Side-chain changes in an antibody Fv against an archaeal SWIM-type domain-containing protein

Target sequence, from an archaeal SWIM-type domain-containing protein: MPMPDWIIEWIEKDRLVRNKYKISRKYLRRSKSMQFIEGEKKQDSEEWAWFKYMVISKKYGKYWVRYTDGLYECNCPFFSHRGICSHILGIAQLIDVWPKKETIFPSQKND

Starting Fv, its heavy (H:) and light (L:) chains each numbered sequentially: VH: EVTLKESGPALVKPTQTLTLTCTFSGFSLSDVRTAVGWIRQPPGKALEWLANISGRYLNLYNPSLKNRLTISKDTSKNQVVLTMTNMDPVDTATYYCAREYSFVFDVWGQGTMVTVSS VL: DIQMTQSPSSLSASVGDRVTITCLASEDILQSLAWYQQKPGKAPKLLIYAADKLQSGVPSRFSGSGSGTDYTLTISSLQPEDFATYYCQQLLKTPYTFGGGTKVEIK

Here is the predicted structure of the unmutated complex.
């Protein structure tokens, strides 16, 4: 499944997010850096209801990534800053499960 | 300031269903990064995690109690409700609700003591 | 289930002492560990998250360390307000299990 256009545009327009995308490519080249911890599929579906991964970097330490129905979370500082990070981008590319745009850029109804 | 407060009966009889409400302020479950969990502590014993509910559809339960527990939320009222069926005297404990944020329980309610006896 | 073994179960110490409490996990928990302080009749209070990160508002005499299965909470110079029970909790996999607690008492 291809990377969503809105993420491609984000990577193109934001140098800091682009840098995290480059780092995510390093995680993909080292399969042991992204470890599945636990998760559950939706009933009668191949879609994930939720999952948790650990992303391990010798340089940056250990970070966990949680996913629930289109929402990604990570305990790294960059996620708190931008709503995405190299760890989330790595997992999304690894398993072809992408965040929903509204979980990062919510509609005005969420005010 | 983030606060949580537990409410419910102080005494239940064996076999009855316990219903506990956590009312919180200073955060909202519409914030998809937050969750509320329930933890209990029998008198003089260790803490035991029961369940979590988040701003998304993620309900997690302690597997040893999964068939007895239901957790639900009312986001507009800032409330989370835990029900626990078929209560037994061994379930006598202080029950806490706590906010889970950034993968830890960072703020806890004061707790409510629930005694299960005839 | 990941089991958490805390030691010692209790200890006696004097104000000013260095206190060390250990927590052993039954499998690698990847530093997904929190430390809590609990005083009698009160709720637990978060001290340390992610094994070694100090929670905001917690005095710097508290520190956490460890990796893999072995984790430590250290109080560098015990103060009168530190006499309490301390719990570790793993937050890697459900159920999110706690250690049995360590009671720190006045000598």
């Amino acid at each position: 499944m291809p990377m969503p256009d809105w993420i491609i545009e984000w990577i193109e327009k934001d140098r800091l997010v682009r840098n995290k995308y480059k780092i995510s490519r390093k995680y993909l080249r080292r399969s042991k850096s992204m470890q599945f911890i636990e998760g559950e599929k939706k009933q009668d579906s191949e879609e994930w209801a939720w999952f948790k991964y650990m992303v391990i970097s010798k340089k940056y330490g250990k970070y966990w990534v949680r996913y629930t129905d289109g929402l990604y979370e990570c305990n790294c500082p960059f996620f708190s800053h931008r709503g995405i990070c190299s760890h989330i981008l790595g997992i999304a590319q690894l398993i072809d499960v992408w965040p929903k745009k509204e979980t990062i850029f919510p509609s005005q109804k969420n005010d | 300031e983030v606060t949580l407060k537990e409410s419910g009966p102080a005494l239940v009889k064996p076999t009855q269903t316990l219903t506990l409400t956590c009312t919180f302020s200073g955060f909202s479950l519409s914030d998809v990064r937050t969750a509320v969990g329930w933890i209990r502590q029998p008198p003089g014993k260790a803490l035991e995690w029961l369940a979590n509910i988040s701003g998304r559809y993620l309900n997690l339960y302690n597997p040893s109690l999964k068939n007895r527990l239901t957790i639900s939320k009312d986001t507009s009222k800032n409330q989370v409700v835990l029900t626990m069926t078929n209560m037994d005297p061994v379930d006598t404990a202080t029950y806490y609700c706590a906010r889970e944020y950034s993968f830890v329980f960072d703020v806890w309610g004061q707790g409510t003591m629930v005694t299960v006896s005839s | 289930d990941i089991q958490m073994t805390q030691s010692p179960s209790s200890l006696s110490a004097s104000v000013g002492d260095r206190v060390t409490i250990t927590c052993l996990a039954s499998e690698d928990i990847l530093q997904s560990l929190a430390w809590y302080q609990q005083k009698p009749g009160k709720a637990p209070k978060l001290l340390i998250y992610a094994a070694d990160k100090l929670q905001s508002g917690v005095p710097s005499r508290f520190s956490g360390s460890g990796s893999g299965t072995d984790y430590t909470l250290t109080i560098s110079s015990l103060q009168p307000e530190d006499f309490a029970t301390y719990y570790c909790q793993q937050l890697l996999k459900t159920p999110y299990t706690f250690g049995g607690g360590t009671k720190v008492e006045i000598k």

All structures and shifts in binding described here were predicted by a computational model, and none was measured.

1. L:Leu30→Tyr + L:Thr94→Asp ranked far worse than the starting design. L:Leu30 had rested against target Met54 and Lys62, while L:Thr94 had hydrogen-bonded to target Glu38 through its backbone and side chain. The variant could not be placed reliably on the target. Repulsion between the new aspartate and Glu38 was one possible cause, and the bulk of the tyrosine another.

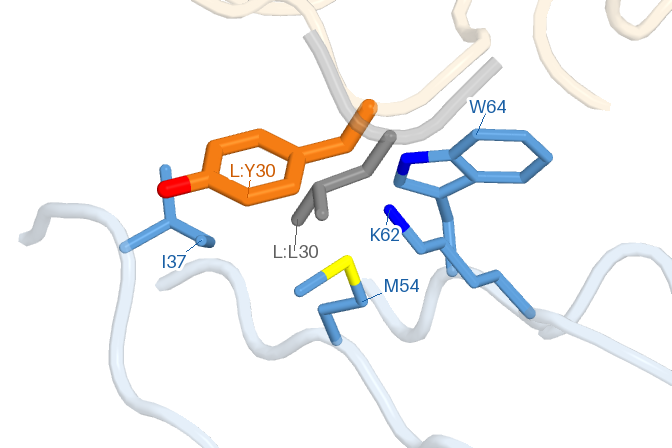
L:Leu30→Tyr beside target Met54 and Lys62, with the old side chain gray, the new one orange and target residues blue. The close-ups each come from a single predicted structure, whose polar contacts are dashed; the description keeps to bonds found in a majority of the models.

2. With H:Val32→Ile + H:Leu58→Ile, predicted affinity increased over the starting design, and both changes were carried forward. The isoleucines kept their predecessors' partners: target Leu71 for H:Ile32, and target Trp50 and Thr68 for H:Ile58. Nearby, H:Arg33 gained packing against target Phe79. The reshaped aliphatic side chains may have seated the heavy-chain loops more closely, though neither could be credited alone.

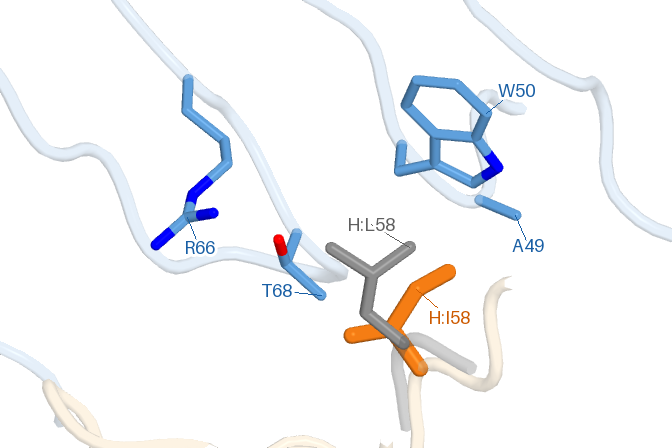
H:Leu58→Ile with target Trp50, Arg66 and Thr68.

3. L:Leu92→Trp + L:Thr94→Lys was expected to hurt binding greatly. In the best design so far, L:Leu92 lay against target Ile37 and made a backbone hydrogen bond to target Lys52, and L:Thr94 engaged target Glu38. No dependable complex emerged for the variant. Although lysine complements glutamate in charge, one or both of the larger side chains may have been hard to accommodate along this closely held loop.

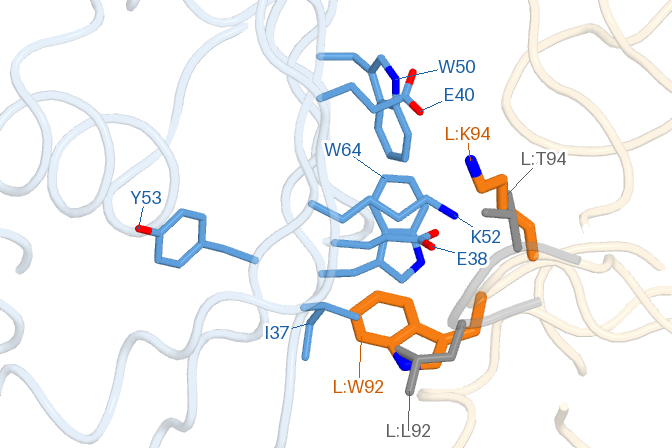
L:Leu92→Trp + L:Thr94→Lys near target Ile37, Glu38 and Lys52.

4. L:Leu30→Met + L:Leu91→Gln ranked about level with the best design so far and was not kept. The methionine stayed on target Met54 but exchanged target Lys62 for Ile37. L:Gln91 preserved the hydrogen bond to target Lys52, presumably because that bond came from the binder's backbone and asked little of the side chain.

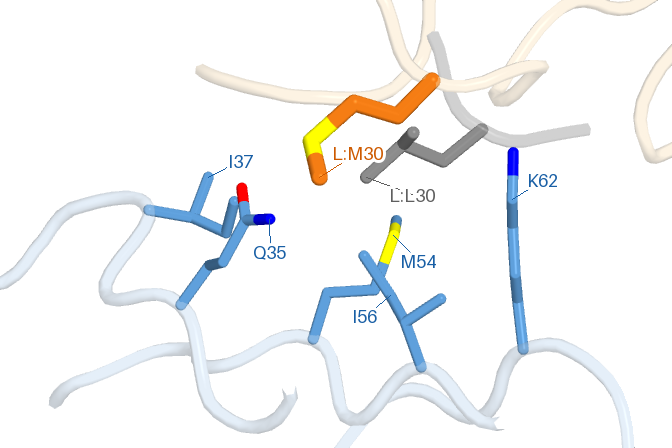
L:Leu30→Met among target Ile37, Met54 and Lys62.

5. H:Arg56→Tyr + L:Gln31→Glu ranked better and became the best design so far. L:Glu31 formed a salt bridge with target Lys62, where glutamine had found no lasting partner. H:Tyr56 kept arginine's packing on target Leu71 but not on Thr68. The binder shifted, bringing H:Tyr57 against target Arg66 and into a hydrogen bond with the backbone of target Phe51, while H:Ile32, H:Arg33 and H:Leu60 left target Leu71, Phe79 and Trp50, respectively. The new charge pair probably contributed, but its share could not be separated from the tyrosine's.

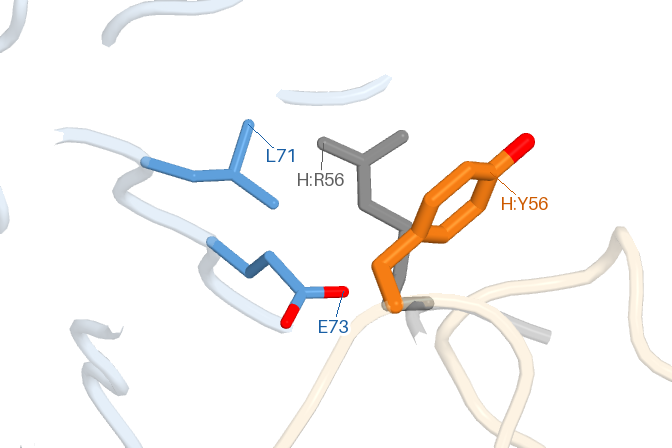
H:Arg56→Tyr near target Leu71 and Glu73, with the old binder superimposed on the new pose.

6. Predicted affinity decreased sharply with H:Phe103→Gln + L:Leu30→Arg. H:Phe103 had packed against target Met54 and Trp64, whereas glutamine reached only Trp64. L:Arg30 retained leucine's contacts with target Met54 and Lys62 and added a hydrogen bond to target Gln35, but L:Lys93 parted from target Ile37. The added bond may have been poor compensation for removing an aromatic ring from a hydrophobic patch.

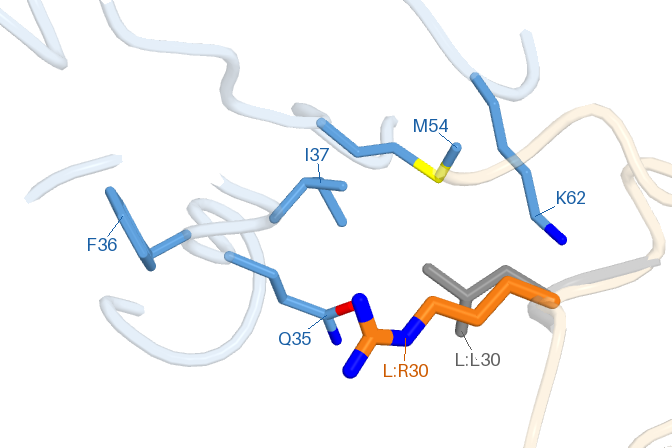
L:Leu30→Arg with target Gln35, Met54 and Lys62.

7. H:Tyr57→Val + L:Thr94→Val ranked far worse than the best design so far, and its bound position was uncertain. Valine lacks both the hydroxyl that H:Tyr57 had offered to the backbone of target Phe51 and the ring available to pack on target Arg66. It resembles L:Thr94 in shape but cannot make a side-chain hydrogen bond to target Glu38. Either replacement could have mattered.

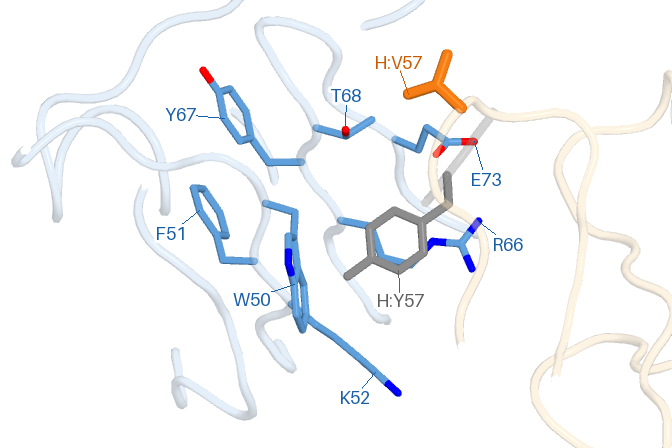
H:Tyr57→Val near target Phe51 and Arg66, with the variant superimposed on the earlier pose.

8. H:Ile32→Val + L:Glu31→Gln, which restored two starting residues, was expected to hurt severely. The salt bridge to target Lys62 became a hydrogen bond, and the binder moved, taking H:Tyr57 away from target Phe51 and Arg66. H:Val32 touched target Leu71 as well as Phe79, and fresh packing appeared at target Trp64, Thr68 and Asn75. These gains evidently fell short. The result fitted a role for the charge on L:Glu31 without isolating it.

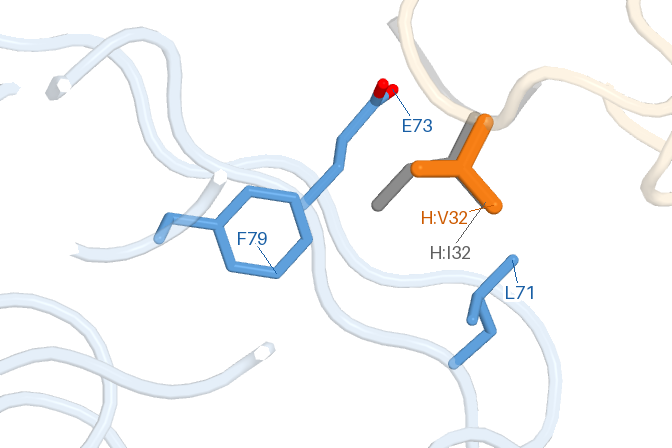
H:Ile32→Val beside target Leu71 and Phe79, with the old binder overlaid on the new pose.

9. For H:Tyr57→Asp + L:Leu92→Lys, predicted affinity decreased. H:Asp57 gave up tyrosine's contacts with target Phe51 and Arg66 and found no stable replacement. L:Lys92 reproduced leucine's packing on target Ile37, presumably through its aliphatic stem, and kept the backbone bond to target Lys52. A shift in pose added heavy-chain packing on target Trp50, Thr68 and Leu71 but separated L:Lys93 from Ile37. The unpartnered aspartate, or the extra positive charge near Lys52, may have been responsible.

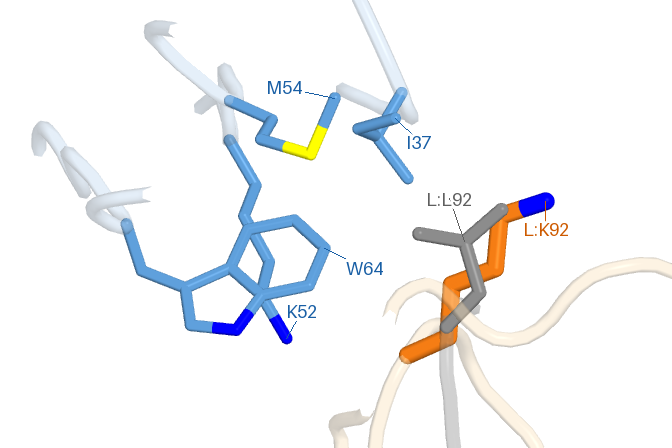
L:Leu92→Lys with target Ile37, Lys52 and Trp64.

10. H:Ala35→Leu + H:Ile58→Leu was expected to help, and both changes were adopted. H:Ile58 had by now been touching only target Trp50; the restored leucine spanned Trp50, Arg66 and Thr68. H:Leu35 just grazed target Arg66, where alanine had made no lasting contact. As the binder resettled, H:Ile32 and H:Leu60 regained target Leu71 and Trp50, H:Arg33 hydrogen-bonded to target Ser80, and H:Tyr57 left target Phe51 and Arg66. Since the opposite exchange at H:58 accompanied the gain in variant 2, the preferred isomer might depend on its surroundings.

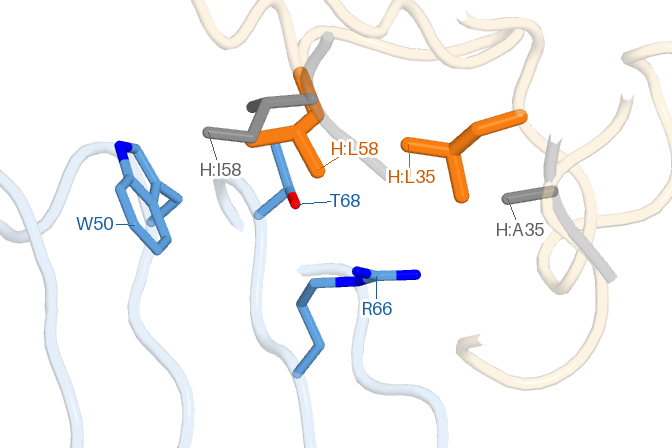
H:Ala35→Leu + H:Ile58→Leu facing target Trp50, Arg66 and Thr68.

11. H:Arg33→Lys + H:Leu35→Tyr ranked worse than the best design so far. H:Lys33 kept a hydrogen bond to target Ser80, packed against target Phe79 and made a backbone bond to target Glu73. H:Tyr35 packed and hydrogen-bonded with target Arg66 and Glu73, while H:Ile32 lost target Leu71. The contacts, mostly gains, did not explain the decline.

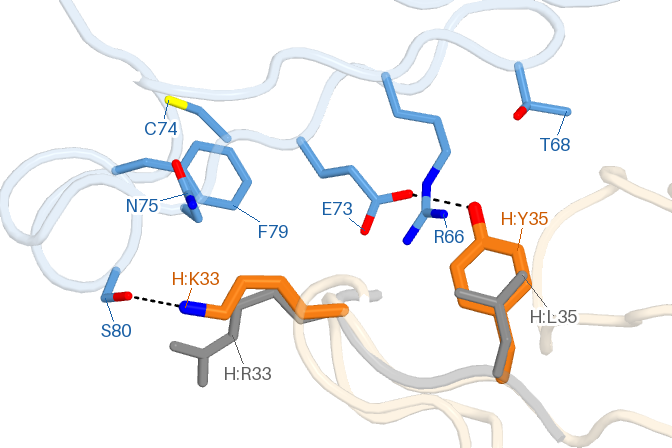
H:Arg33→Lys + H:Leu35→Tyr among target Arg66, Glu73, Phe79 and Ser80.

12. A large decrease in predicted affinity followed H:Phe103→Arg + L:Tyr96→Leu. H:Phe103 had been nestled among target Lys52, Trp64, Arg66, Glu73 and Asn75, whereas L:Tyr96 only brushed target Glu38, Lys52 and Arg66. The variant yielded no trustworthy structure of the complex. Replacing a well-packed ring with a positive charge close to Lys52 and Arg66 seemed the likelier cause, although the lost tyrosine could have contributed.

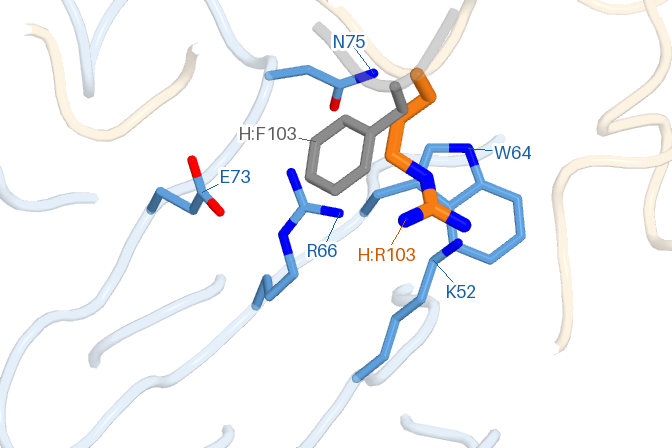
H:Phe103→Arg near target Lys52, Trp64 and Arg66, with the variant overlaid on the earlier pose.

13. H:Tyr57→Gly + L:Thr94→Ala left predicted affinity essentially unchanged and was not adopted. Glycine surrendered tyrosine's packing on target Asp69 and only skimmed target Thr68. L:Ala94 lost the side-chain hydrogen bond to target Glu38 but retained the backbone one. L:Tyr96 now bonded to target Glu38 and Lys52, and H:Leu35 settled on target Arg66, perhaps offsetting packing lost elsewhere. Both replaced side chains thus appeared dispensable here, so the missing threonine hydroxyl alone was an unlikely explanation for variants 1, 3 and 7.

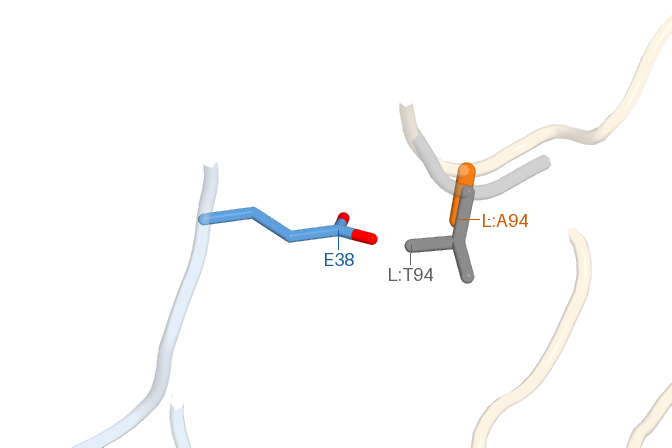
L:Thr94→Ala next to target Glu38.

14. H:Glu100→Val + L:Ser32→Phe was expected to hurt binding badly. Valine abolished the salt bridge between H:Glu100 and target Arg66 and offered nothing in its place. L:Phe32 lay against target Met54, whereas serine had touched target Trp64. L:Leu92 also lost Trp64, and H:Arg33 no longer bonded to target Ser80. Depriving a closely surrounded arginine of its countercharge was probably costly, though the bulky phenylalanine may also have disturbed the fit.

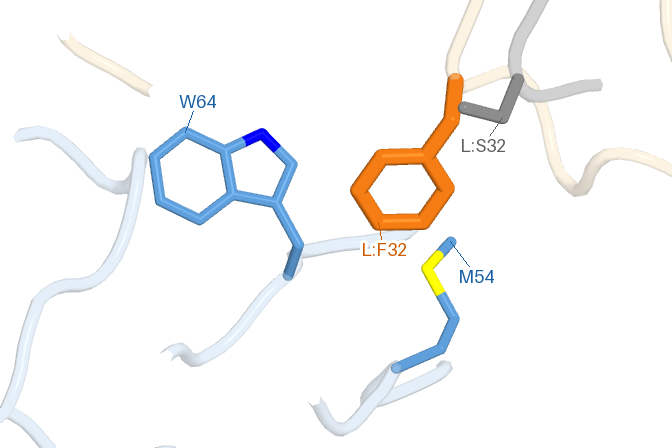
L:Ser32→Phe beside target Met54 and Trp64.

15. Against the best design so far, H:Ile32→Phe + H:Leu58→Ile ranked far worse. H:Phe32 kept target Leu71 and Phe79 and also reached Glu73. H:Ile58, however, held only target Thr68, losing Trp50 and Arg66. H:Arg33 and H:Phe103 also parted from target Ser80 and Lys52, respectively. In this setting leucine, which branches farther from the backbone, may have covered the surface better, or the larger ring may have displaced its neighbors.

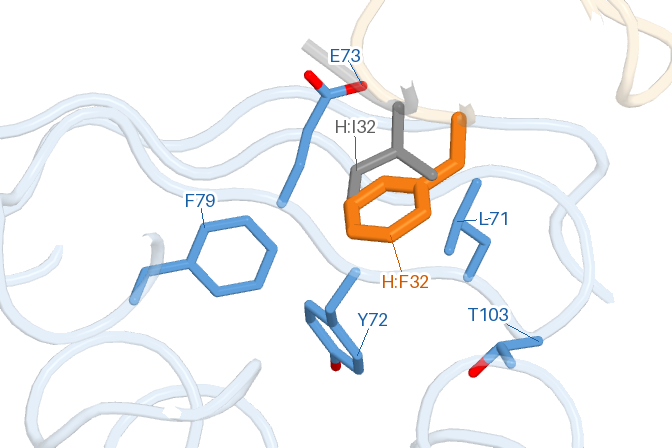
H:Ile32→Phe with target Leu71, Glu73 and Phe79.

16. Predicted affinity decreased steeply for H:Leu58→Arg + L:Thr94→Ser. Serine preserved threonine's hydrogen bonding to target Glu38, which made the arginine the stronger suspect. H:Arg58 stayed on target Trp50 and formed a salt bridge with target Glu40, but left Arg66 and Thr68. The binder shifted, putting H:Tyr57 on target Arg66 while detaching H:Ile32 from target Leu71 and H:Arg33 from target Ser80. The new charge pair apparently could not repay this disruption.

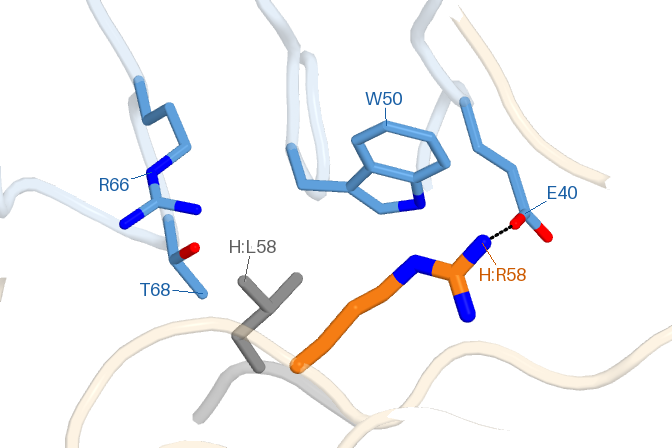
H:Leu58→Arg among target Glu40, Trp50, Arg66 and Thr68.

17. H:Tyr57→Lys + H:Val104→Ile ranked far better, and both changes were kept. Where tyrosine had merely packed against target Asp69, H:Lys57 added a salt bridge, despite the like charge of target Lys100 nearby. H:Tyr56 gained packing on target Thr68 and a hydrogen bond to the Asp69 backbone, and H:Arg33 packed against target Ser80. H:Phe103 lost target Lys52, and L:Ser32 lost target Trp64. Charge pairing offered the readiest explanation, but H:Ile104, which like valine made no lasting target contact, may have helped by shaping its loop.

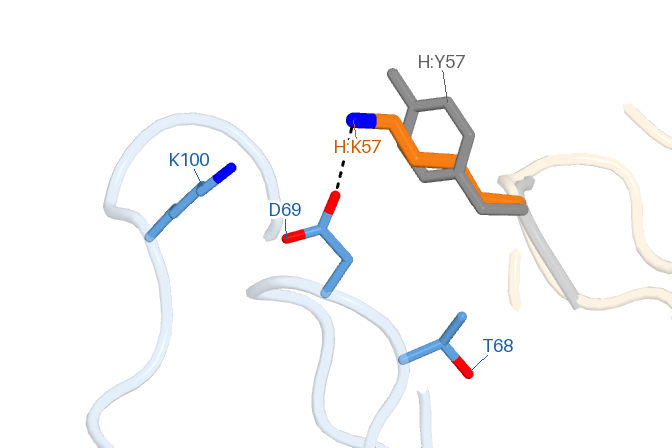
H:Tyr57→Lys near target Thr68, Asp69 and Lys100.

Variant 17 was the best design overall, ranking far better than the start, with a confidently predicted interface. It carried H:Val32→Ile + H:Ala35→Leu + H:Arg56→Tyr + H:Tyr57→Lys + H:Val104→Ile + L:Gln31→Glu, while H:Leu58 had been changed and then restored.

Final sequence: VH: EVTLKESGPALVKPTQTLTLTCTFSGFSLSDIRTLVGWIRQPPGKALEWLANISGYKLNLYNPSLKNRLTISKDTSKNQVVLTMTNMDPVDTATYYCAREYSFIFDVWGQGTMVTVSS VL: DIQMTQSPSSLSASVGDRVTITCLASEDILESLAWYQQKPGKAPKLLIYAADKLQSGVPSRFSGSGSGTDYTLTISSLQPEDFATYYCQQLLKTPYTFGGGTKVEIK

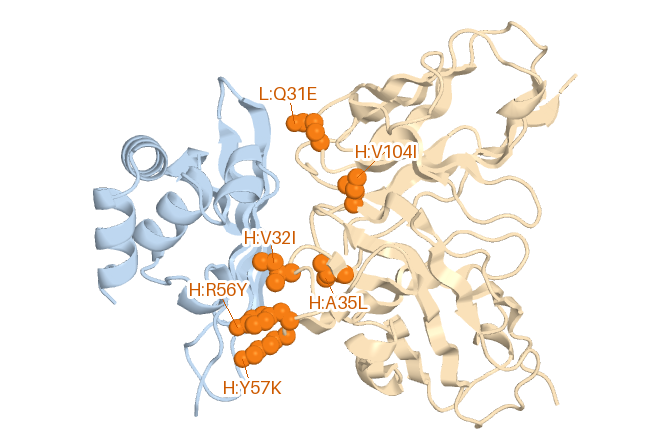
The whole final complex, with the target pale blue, the binder pale orange and side chains that differ from the start as orange spheres.

Because every variant carried two changes, preferences at single positions remained inferences. The predictions favored complementary charges at specific sites: H:Glu100 against target Arg66, L:Glu31 against target Lys62, and H:Lys57 against target Asp69. Around these they favored hydrophobic packing, with aromatic H:Phe103 on target Trp64 and Arg66, H:Leu58 across target Trp50, Arg66 and Thr68, and H:Ile32 and H:Tyr56 on target Leu71. In the light chain, leucine or methionine suited L:30 beside target Met54. Backbone hydrogen bonds held L:92 to target Lys52 and L:94 to target Glu38, with threonine or alanine acceptable at L:94.

The predictions disfavored variants that removed the acids at H:100 or L:31, made H:103 polar or charged, or put aspartate at H:57 or arginine at H:58. Variants with aspartate, lysine or valine at L:94 also ranked poorly, as did those introducing aromatic bulk at H:32, H:35, L:30, L:32 or L:92. Additional contacts alone were an unreliable guide, since several variants gained hydrogen bonds or a salt bridge and still lost predicted affinity.